Mutating a minibinder against a bacterial NUDIX hydrolase

Target, a bacterial NUDIX hydrolase: MPHEPIQTWFIVLVAVRLGNRWLLVQEARNGYPWHLPAGRVDPGESFLEAARRETLEETGINIQLDGIVRIEHSPKADSTARVRVVFIAHPSGSSVPKHKPDQESLGAGWFTLDQMRTLKLRDDDLVELFEYLSKEPVLAPLTMLTVEGMPY

Starting minibinder: MTELEARIEYLEDFLEDVDKGTDKFRLAAVRAFLHDDFPNVKTKEEIVEAARKLLEILKKELAAQ

Here is the predicted structure of the unmutated complex.
């Protein structure tokens, strides 16, 4: 029997770099932990559009995407799935982050790795991710995430 | 708005939040913002004083342009 389409969430995570600092955002709930800009891809939106939109909404920073760090696929026991795409980016305008709380976040800030270690972080492996990125790994090009029908 | 003007506004908004008593969640980001000029500040009182000093420096810089 053919099965139904797999209900899937598409998520972007955006590591925004300025020199030796990384952009983090503080959540408004759950003990107010810090994390990198992240969110779900909206209906009709590309991964690249979502990355730019989520970063702007959460941190106030306009970005230029530099490349793809990884694509993570998580099939779930309940027959749904999650796909996460991790990008690197840099600010394309002002680097002064959002500093007034709203529904999206309490605010954002630029942190070195050492400063980041002093924060309450949402995930235990966040520092490991930024340690890896600070070694400047080879990135996949953005063109790896294109729309169906675009020329080769 | 220039980057210098944006940095001035950032510090002014922080000091306004201090006056209102609404600065609690800003201290970590502001401490990091101040780090290149004031790397050793730790307490709220030290952070506020460093923010005032940096704001004065940046305003003088803007006036000289």

All structures and binding outcomes here are computed predictions, not measurements.

Problem: The starting design is the first incumbent, the best design so far. Its Y10, in helix 1, lies against target loop residues V96, P97 and H99. Following Y10Q, how does binding compare?

Solution: It is predicted to be far worse, and no reliable bound arrangement emerges. Glutamine probably cannot replace the broad ring face that tyrosine offers this loop.

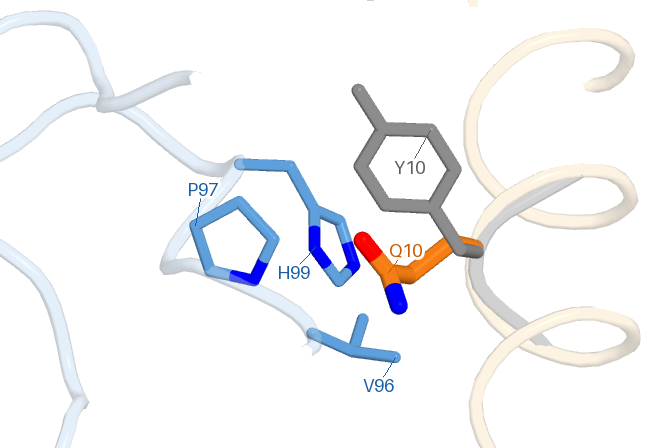
Y10Q overlaid on the earlier pose near target V96, P97 and H99, with the old side chain gray, the new one orange and target residues blue. Each close-up shows one of several predicted models, with close polar atoms joined by dashes; the text goes by what most predictions agree on, which may be fewer bonds.

Problem: In helix 1, binder E3 hydrogen-bonds to target S94 and S95, and D13 to target H99. Binder loop residue F25 rests on target Y32 and L106. Do E3D, D13N and F25N together improve binding?

Solution: No, predicted binding is much worse, with no dependable pose. Shorter reach, lost charge or the missing ring could each contribute.

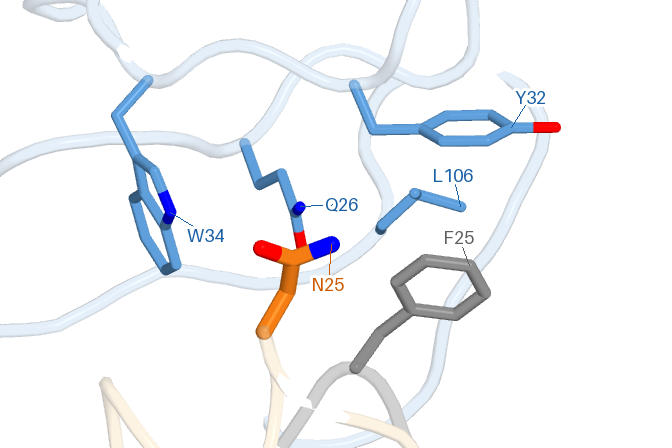
F25N with target Q26, Y32, W34 and L106.

Problem: Binder R7, in helix 1, grazes target V96. Loop residue R26 leans on target H99, and D36, in helix 2, forms a salt bridge with target R21. Are R7Y, R26Q and D36L likely to make the binder stickier?

Solution: No, likely far less sticky, and its placement becomes uncertain. Leucine cannot form the salt bridge, but this step does not separate that loss from the other changes.

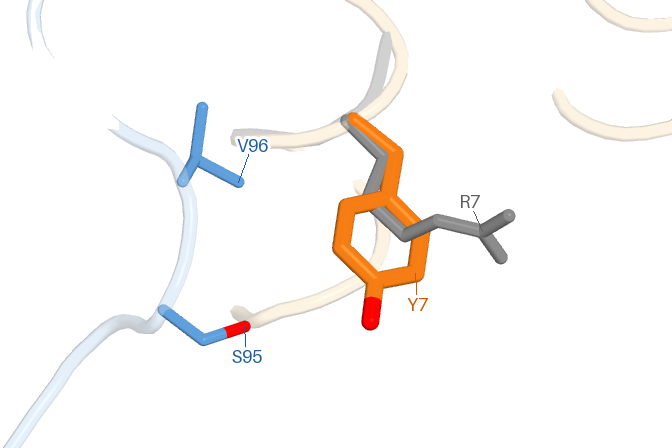
R7Y overlaid on the earlier pose near target S95 and V96.

Problem: Y10H puts a smaller ring where the binder's tyrosine covers target V96, P97 and H99. Which binds more tightly, variant or incumbent?

Solution: The incumbent, by a wide predicted margin. Binder H10 keeps target V96 and H99 but misses P97, while binder D13 gains a salt bridge to target K100. Histidine's smaller, more polar ring seems a poor cover for this patch.

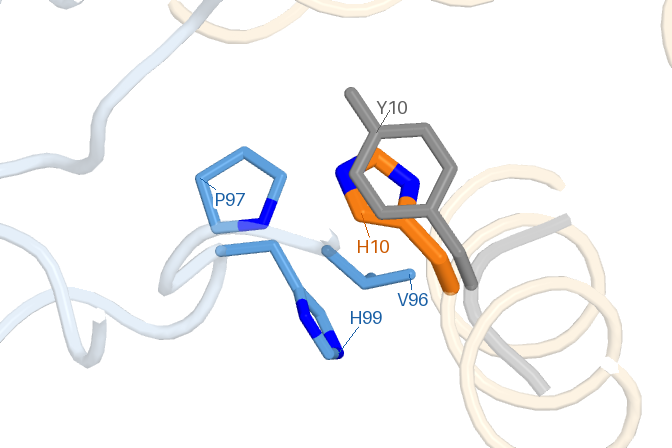
Y10H with target V96, P97 and H99.

Problem: Binder A6, in helix 1, sits on target V96, and F25 on target Y32 and L106. Binder A28, in helix 2, only brushes target W34, F111 and L119. Following A6G, F25Y and A28L, how does binding compare?

Solution: It is predicted to be far worse. Binder G6 scarcely reaches target V96, Y25 keeps only target Y32, and L28 meets target L119. Glycine removes a packing methyl group and tends to loosen helices, though the blame cannot be assigned to it alone.

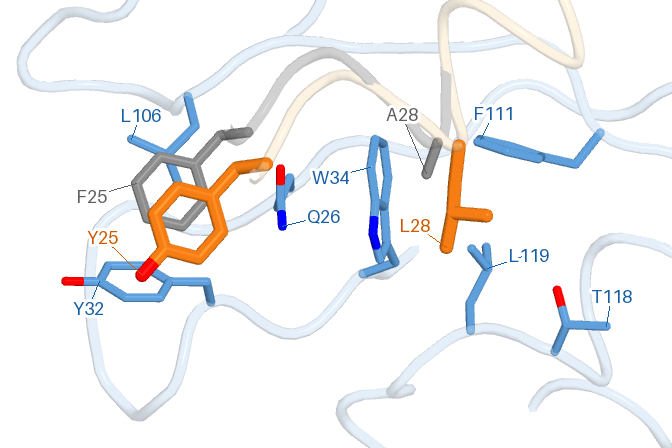
F25Y and A28L with target Y32, W34, L106, F111 and L119.

Problem: Binder A29, in helix 2, lightly touches target W34, A108, G109 and F111. Does A29H improve binding?

Solution: No, it makes predicted binding much worse. Yet binder H29 hydrogen-bonds to target Q26 and the L106 backbone, and presses against W34, L106 and G107. Elsewhere, binder D13, R26 and H35 gain contacts, while Y10 loses target P97. The added contacts do not explain the decline; perhaps a larger residue here pushes the binder out of its preferred seat.

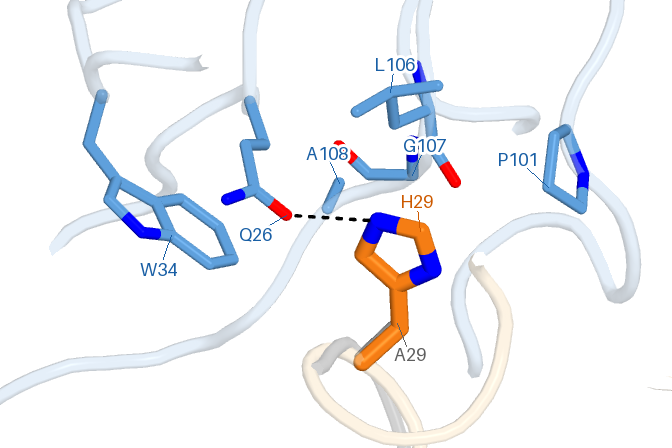
A29H, with the old binder overlaid on the new pose, near target Q26, W34, L106 and G107.

Problem: Binder R7 skims target V96, and D13 bonds to target H99. Binder A32, in helix 2, lies on target F111 and hydrogen-bonds through its backbone to target R21. Are R7I, D13E and A32S likely to make the binder stickier?

Solution: No, likely much less sticky. Binder I7 still skims target V96, and E13 keeps target H99 while adding a salt bridge to K100. Binder S32 retains the old contacts and adds hydrogen bonds to target Q115 and the W110 backbone. These contacts leave the loss unexplained.

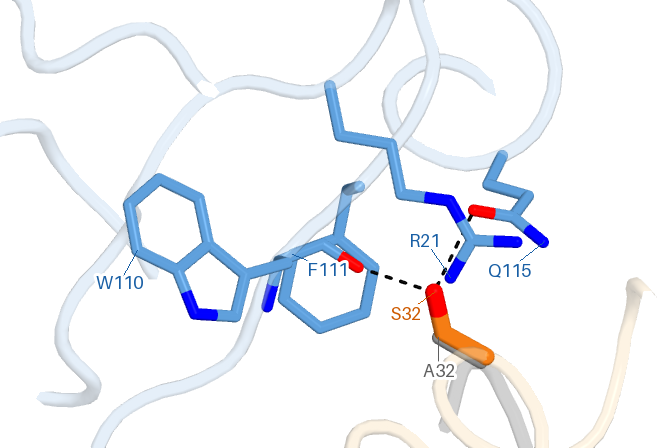
A32S with target R21, W110, F111 and Q115.

Problem: Binder E3 bonds to target S94 and S95, D17 in helix 1 just reaches target K100, and F25 rests on target Y32 and L106. Which binds more tightly, the E3D, D17T and F25E variant or the incumbent?

Solution: The incumbent is predicted to, by far; the variant has no convincing pose. Aspartate may fall short of the serines, threonine gives up a charge near the lysine, and glutamate may suit the hydrophobic neighbours poorly.

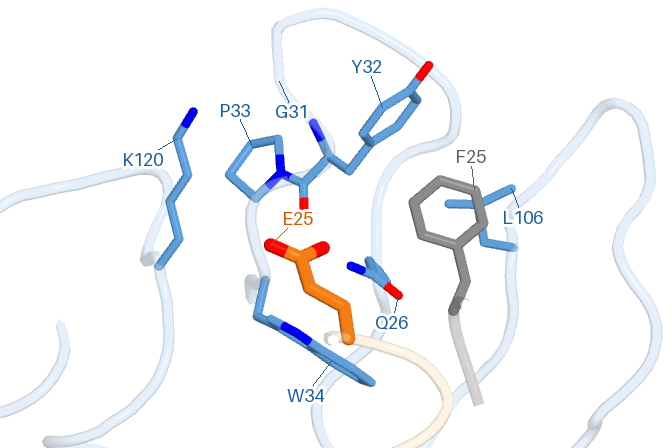
F25E overlaid on the earlier pose near target Y32, W34 and L106.

Problem: Binder E3 holds target S94 and S95, D13 holds target H99, and A29 sits close to target W34, A108, G109 and F111. Following E3D, D13E and A29R, how does binding compare?

Solution: It is expected to be far worse, and the complex is poorly defined. Arginine may be too large for position 29, although the altered reach of either acid could also matter.

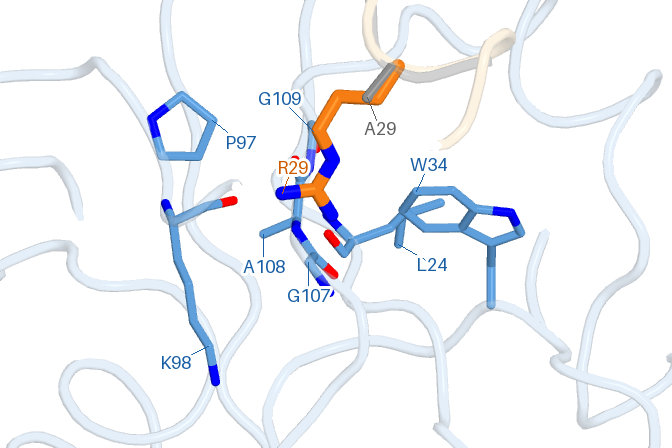
A29R overlaid on the earlier pose near target W34, G107, A108 and G109.

Problem: A29L alone offers a hydrophobic side chain where the binder's alanine brushes target W34, A108, G109 and F111. Does it improve binding?

Solution: No, predicted binding falls sharply, and no trustworthy pose remains. Polar histidine and nonpolar leucine each do harm alone, which suggests that space beside this target strand is the limit.

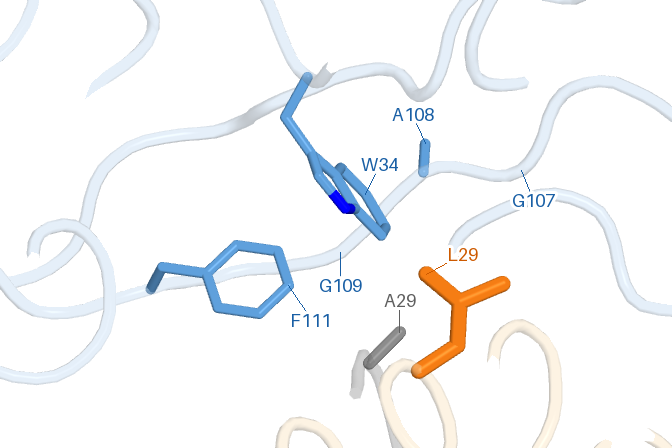
A29L with target W34, G107, A108, G109 and F111.

Problem: Binder E3 bonds to target S94 and S95, F25 contacts target Y32 and L106, and A29 lies near target W34 and A108. Are E3M, F25R and A29F likely to make the binder stickier?

Solution: No, likely far less sticky, with no settled placement. Crowding at position 29 would fit again, but methionine also forfeits glutamate's hydrogen bonds, and arginine puts a charge in place of a ring.

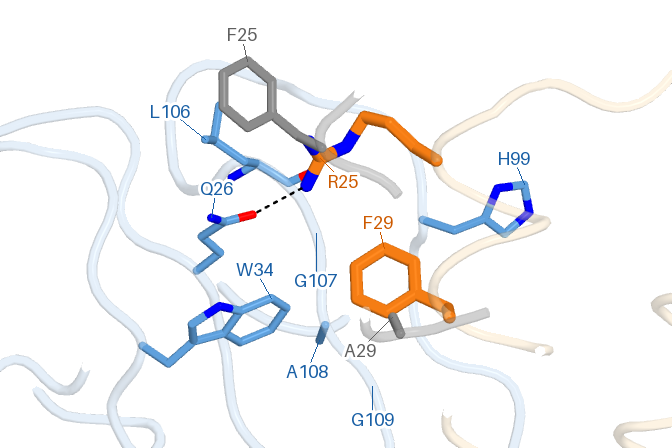
A29F and F25R with target Q26, W34, H99, L106 and A108.

Problem: Binder Y10 covers target V96, P97 and H99, and R26 also leans on H99. Binder H35, in helix 2, grazes target R21 and Q115. Which binds more tightly, the Y10N, R26P and H35F variant or the incumbent?

Solution: The prediction strongly favors the incumbent and cannot place the variant reliably. Losing the tyrosine may be enough, judging by the earlier single mutations there. Proline could also distort the binder's loop.

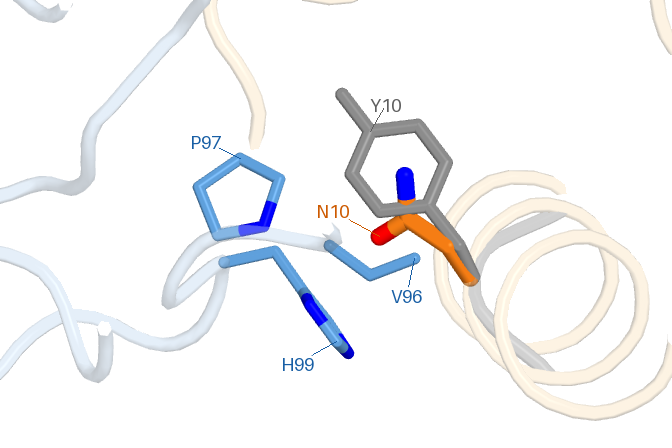
Y10N overlaid on the earlier pose near target V96, P97 and H99.

Problem: Binder R26 leans on target H99. Binder A28 only brushes target W34, F111 and L119, and H35 does the same with target R21 and Q115. Following R26N, A28I and H35W, how does binding compare?

Solution: It is predicted to be better, and this design becomes the incumbent with all three mutations. Binder N26 hydrogen-bonds to target Q26 and the L106 backbone, and nestles against L106. Binder I28 fits against target W34 and F111, and W35 against target Q115.

Elsewhere, binder F25 trades target Y32 and L106 for H99 and K100, D13 gains a salt bridge to target K100, and Y10 loses target P97. A short amide plausibly suits the exposed backbone, while the larger side chains fill loosely occupied space. No single mutation can be given the credit.

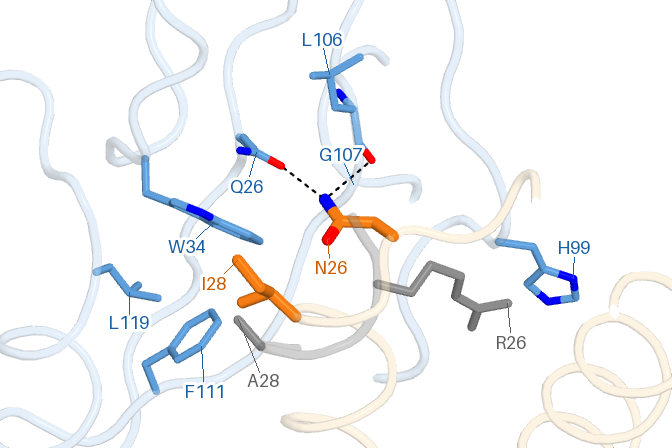
R26N and A28I with target Q26, W34, H99, L106 and F111.

Problem: In the new incumbent, binder Y10 rests on target V96 and H99. Does Y10K improve binding?

Solution: No, predicted binding is much worse, without a credible pose. Lysine's flexible, charged chain probably cannot stand in for the ring. Like glutamine, histidine and asparagine, it lacks tyrosine's broad packing surface.

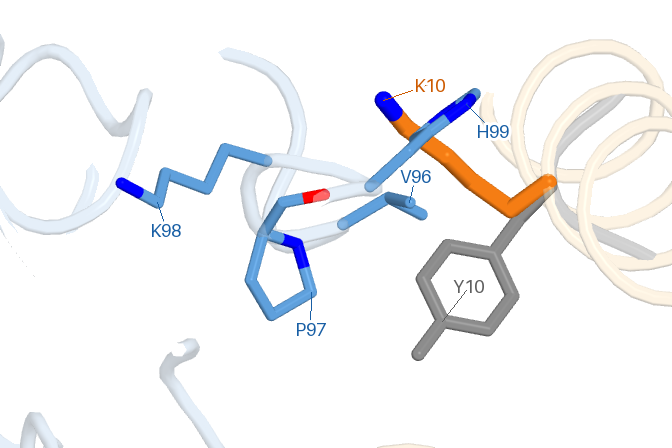
Y10K overlaid on the earlier pose near target V96, P97, K98 and H99.

Problem: Binder F25 now lies against target H99 and K100. Is F25Y likely to make the binder stickier?

Solution: Yes, likely stickier, and Y25 joins the incumbent. The tyrosine itself only skims target P101, but binder D17 gains a salt bridge to target K100. The more polar ring may favor an exposed position, leaving the lysine free to pair. F25Y also appeared in a much poorer variant with A6G and A28L, so its benefit may depend on the surrounding residues.

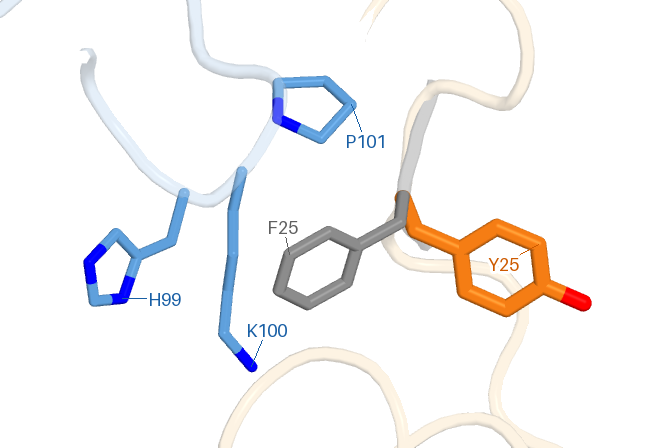
F25Y with target H99, K100 and P101.

Problem: Binder A6 sits on target V96. In the binder's loop, K24 grazes target H99, K100 and P101, and Y25 grazes P101. Which binds more tightly, the A6Q, K24S and Y25A variant or the incumbent?

Solution: The incumbent, by a large computed margin. Binder Q6 keeps target V96 and hydrogen-bonds to S94, while S24 and A25 make only glancing contact. Binder N26 gains target W34, but E9 loses its packing on target H99, and D13 loses its salt bridge to target K100. Trimming the loop or enlarging position 6 may shift helix 1 against the target.

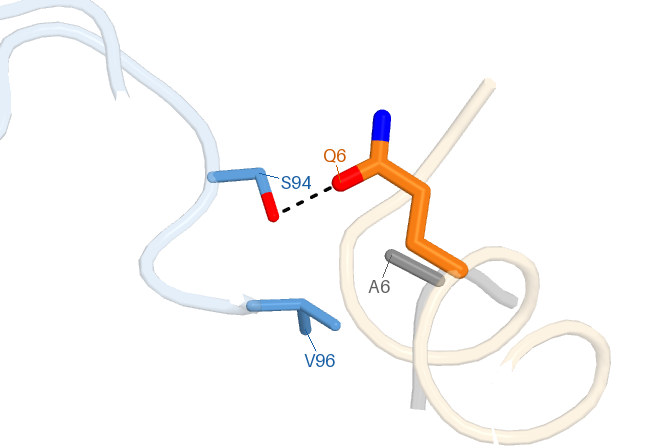
A6Q with target S94 and V96.

Problem: Binder A6 and helix 2's F33 both contact target V96, while E9, in helix 1, lies against target H99. Following A6I, E9W and F33K, how does binding compare?

Solution: It is predicted to be far worse, with no clear bound pose. Isoleucine and tryptophan may crowd the target loop, and lysine brings a charge into hydrophobic packing. Their effects cannot be told apart.

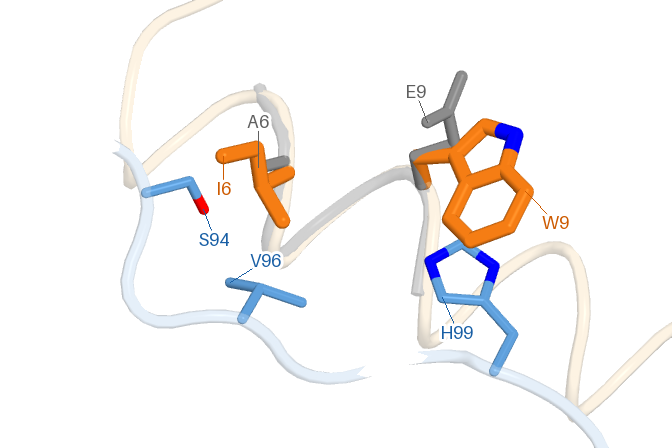
E9W and A6I overlaid on the earlier pose near target S94, V96 and H99.

Problem: Binder A32 rests on target F111. Does A32S alone improve binding?

Solution: No, it is predicted to be roughly neutral, so the incumbent keeps alanine. Binder S32 makes the same contact with target F111, suggesting that either small side chain fits.

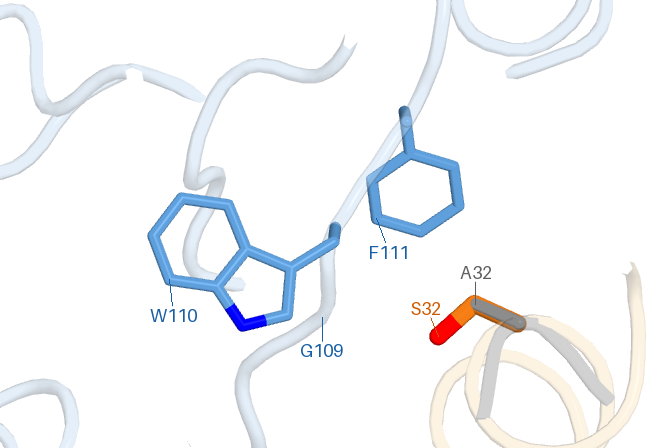
A32S with target G109, W110 and F111.

The best design overall carries F25Y, R26N, A28I and H35W. It has a confidently modelled interface and is predicted to bind far better than the starting design.

Final minibinder: MTELEARIEYLEDFLEDVDKGTDKYNLIAVRAFLWDDFPNVKTKEEIVEAARKLLEILKKELAAQ

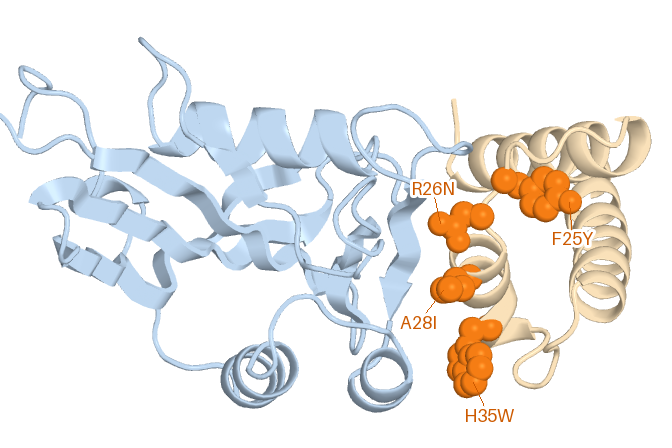
The whole final complex, with the target pale blue, the binder pale orange and side chains that differ from the start as orange spheres.

Against the target loop from S94 to K100, the predictions favor keeping the binder's tyrosine at position 10 over V96 and H99. The best design supports it with binder A6 and F33 on target V96, and E9 on target H99. Acids supply the polar contacts: binder E3 reaches target S94 and S95, D13 bonds to target H99, D13 and D17 pair with target K100, and D36 pairs with target R21. These supporting positions were changed only in groups, so their individual importance is less certain.

Across the binder's loop and helix 2, the predictions favor a combination: a short amide at 26 for target Q26 and the L106 backbone, a branched hydrophobic residue at 28 for target W34 and F111, and a large aromatic at 35 for target Q115. In that setting, tyrosine is preferred to phenylalanine at 25, and either alanine or serine suits 32.

The predictions most clearly disfavor smaller or charged replacements for binder Y10 and added bulk at binder A29. They also caution against trusting extra hydrogen bonds or salt bridges alone, since several variants gain them and still have much weaker predicted binding.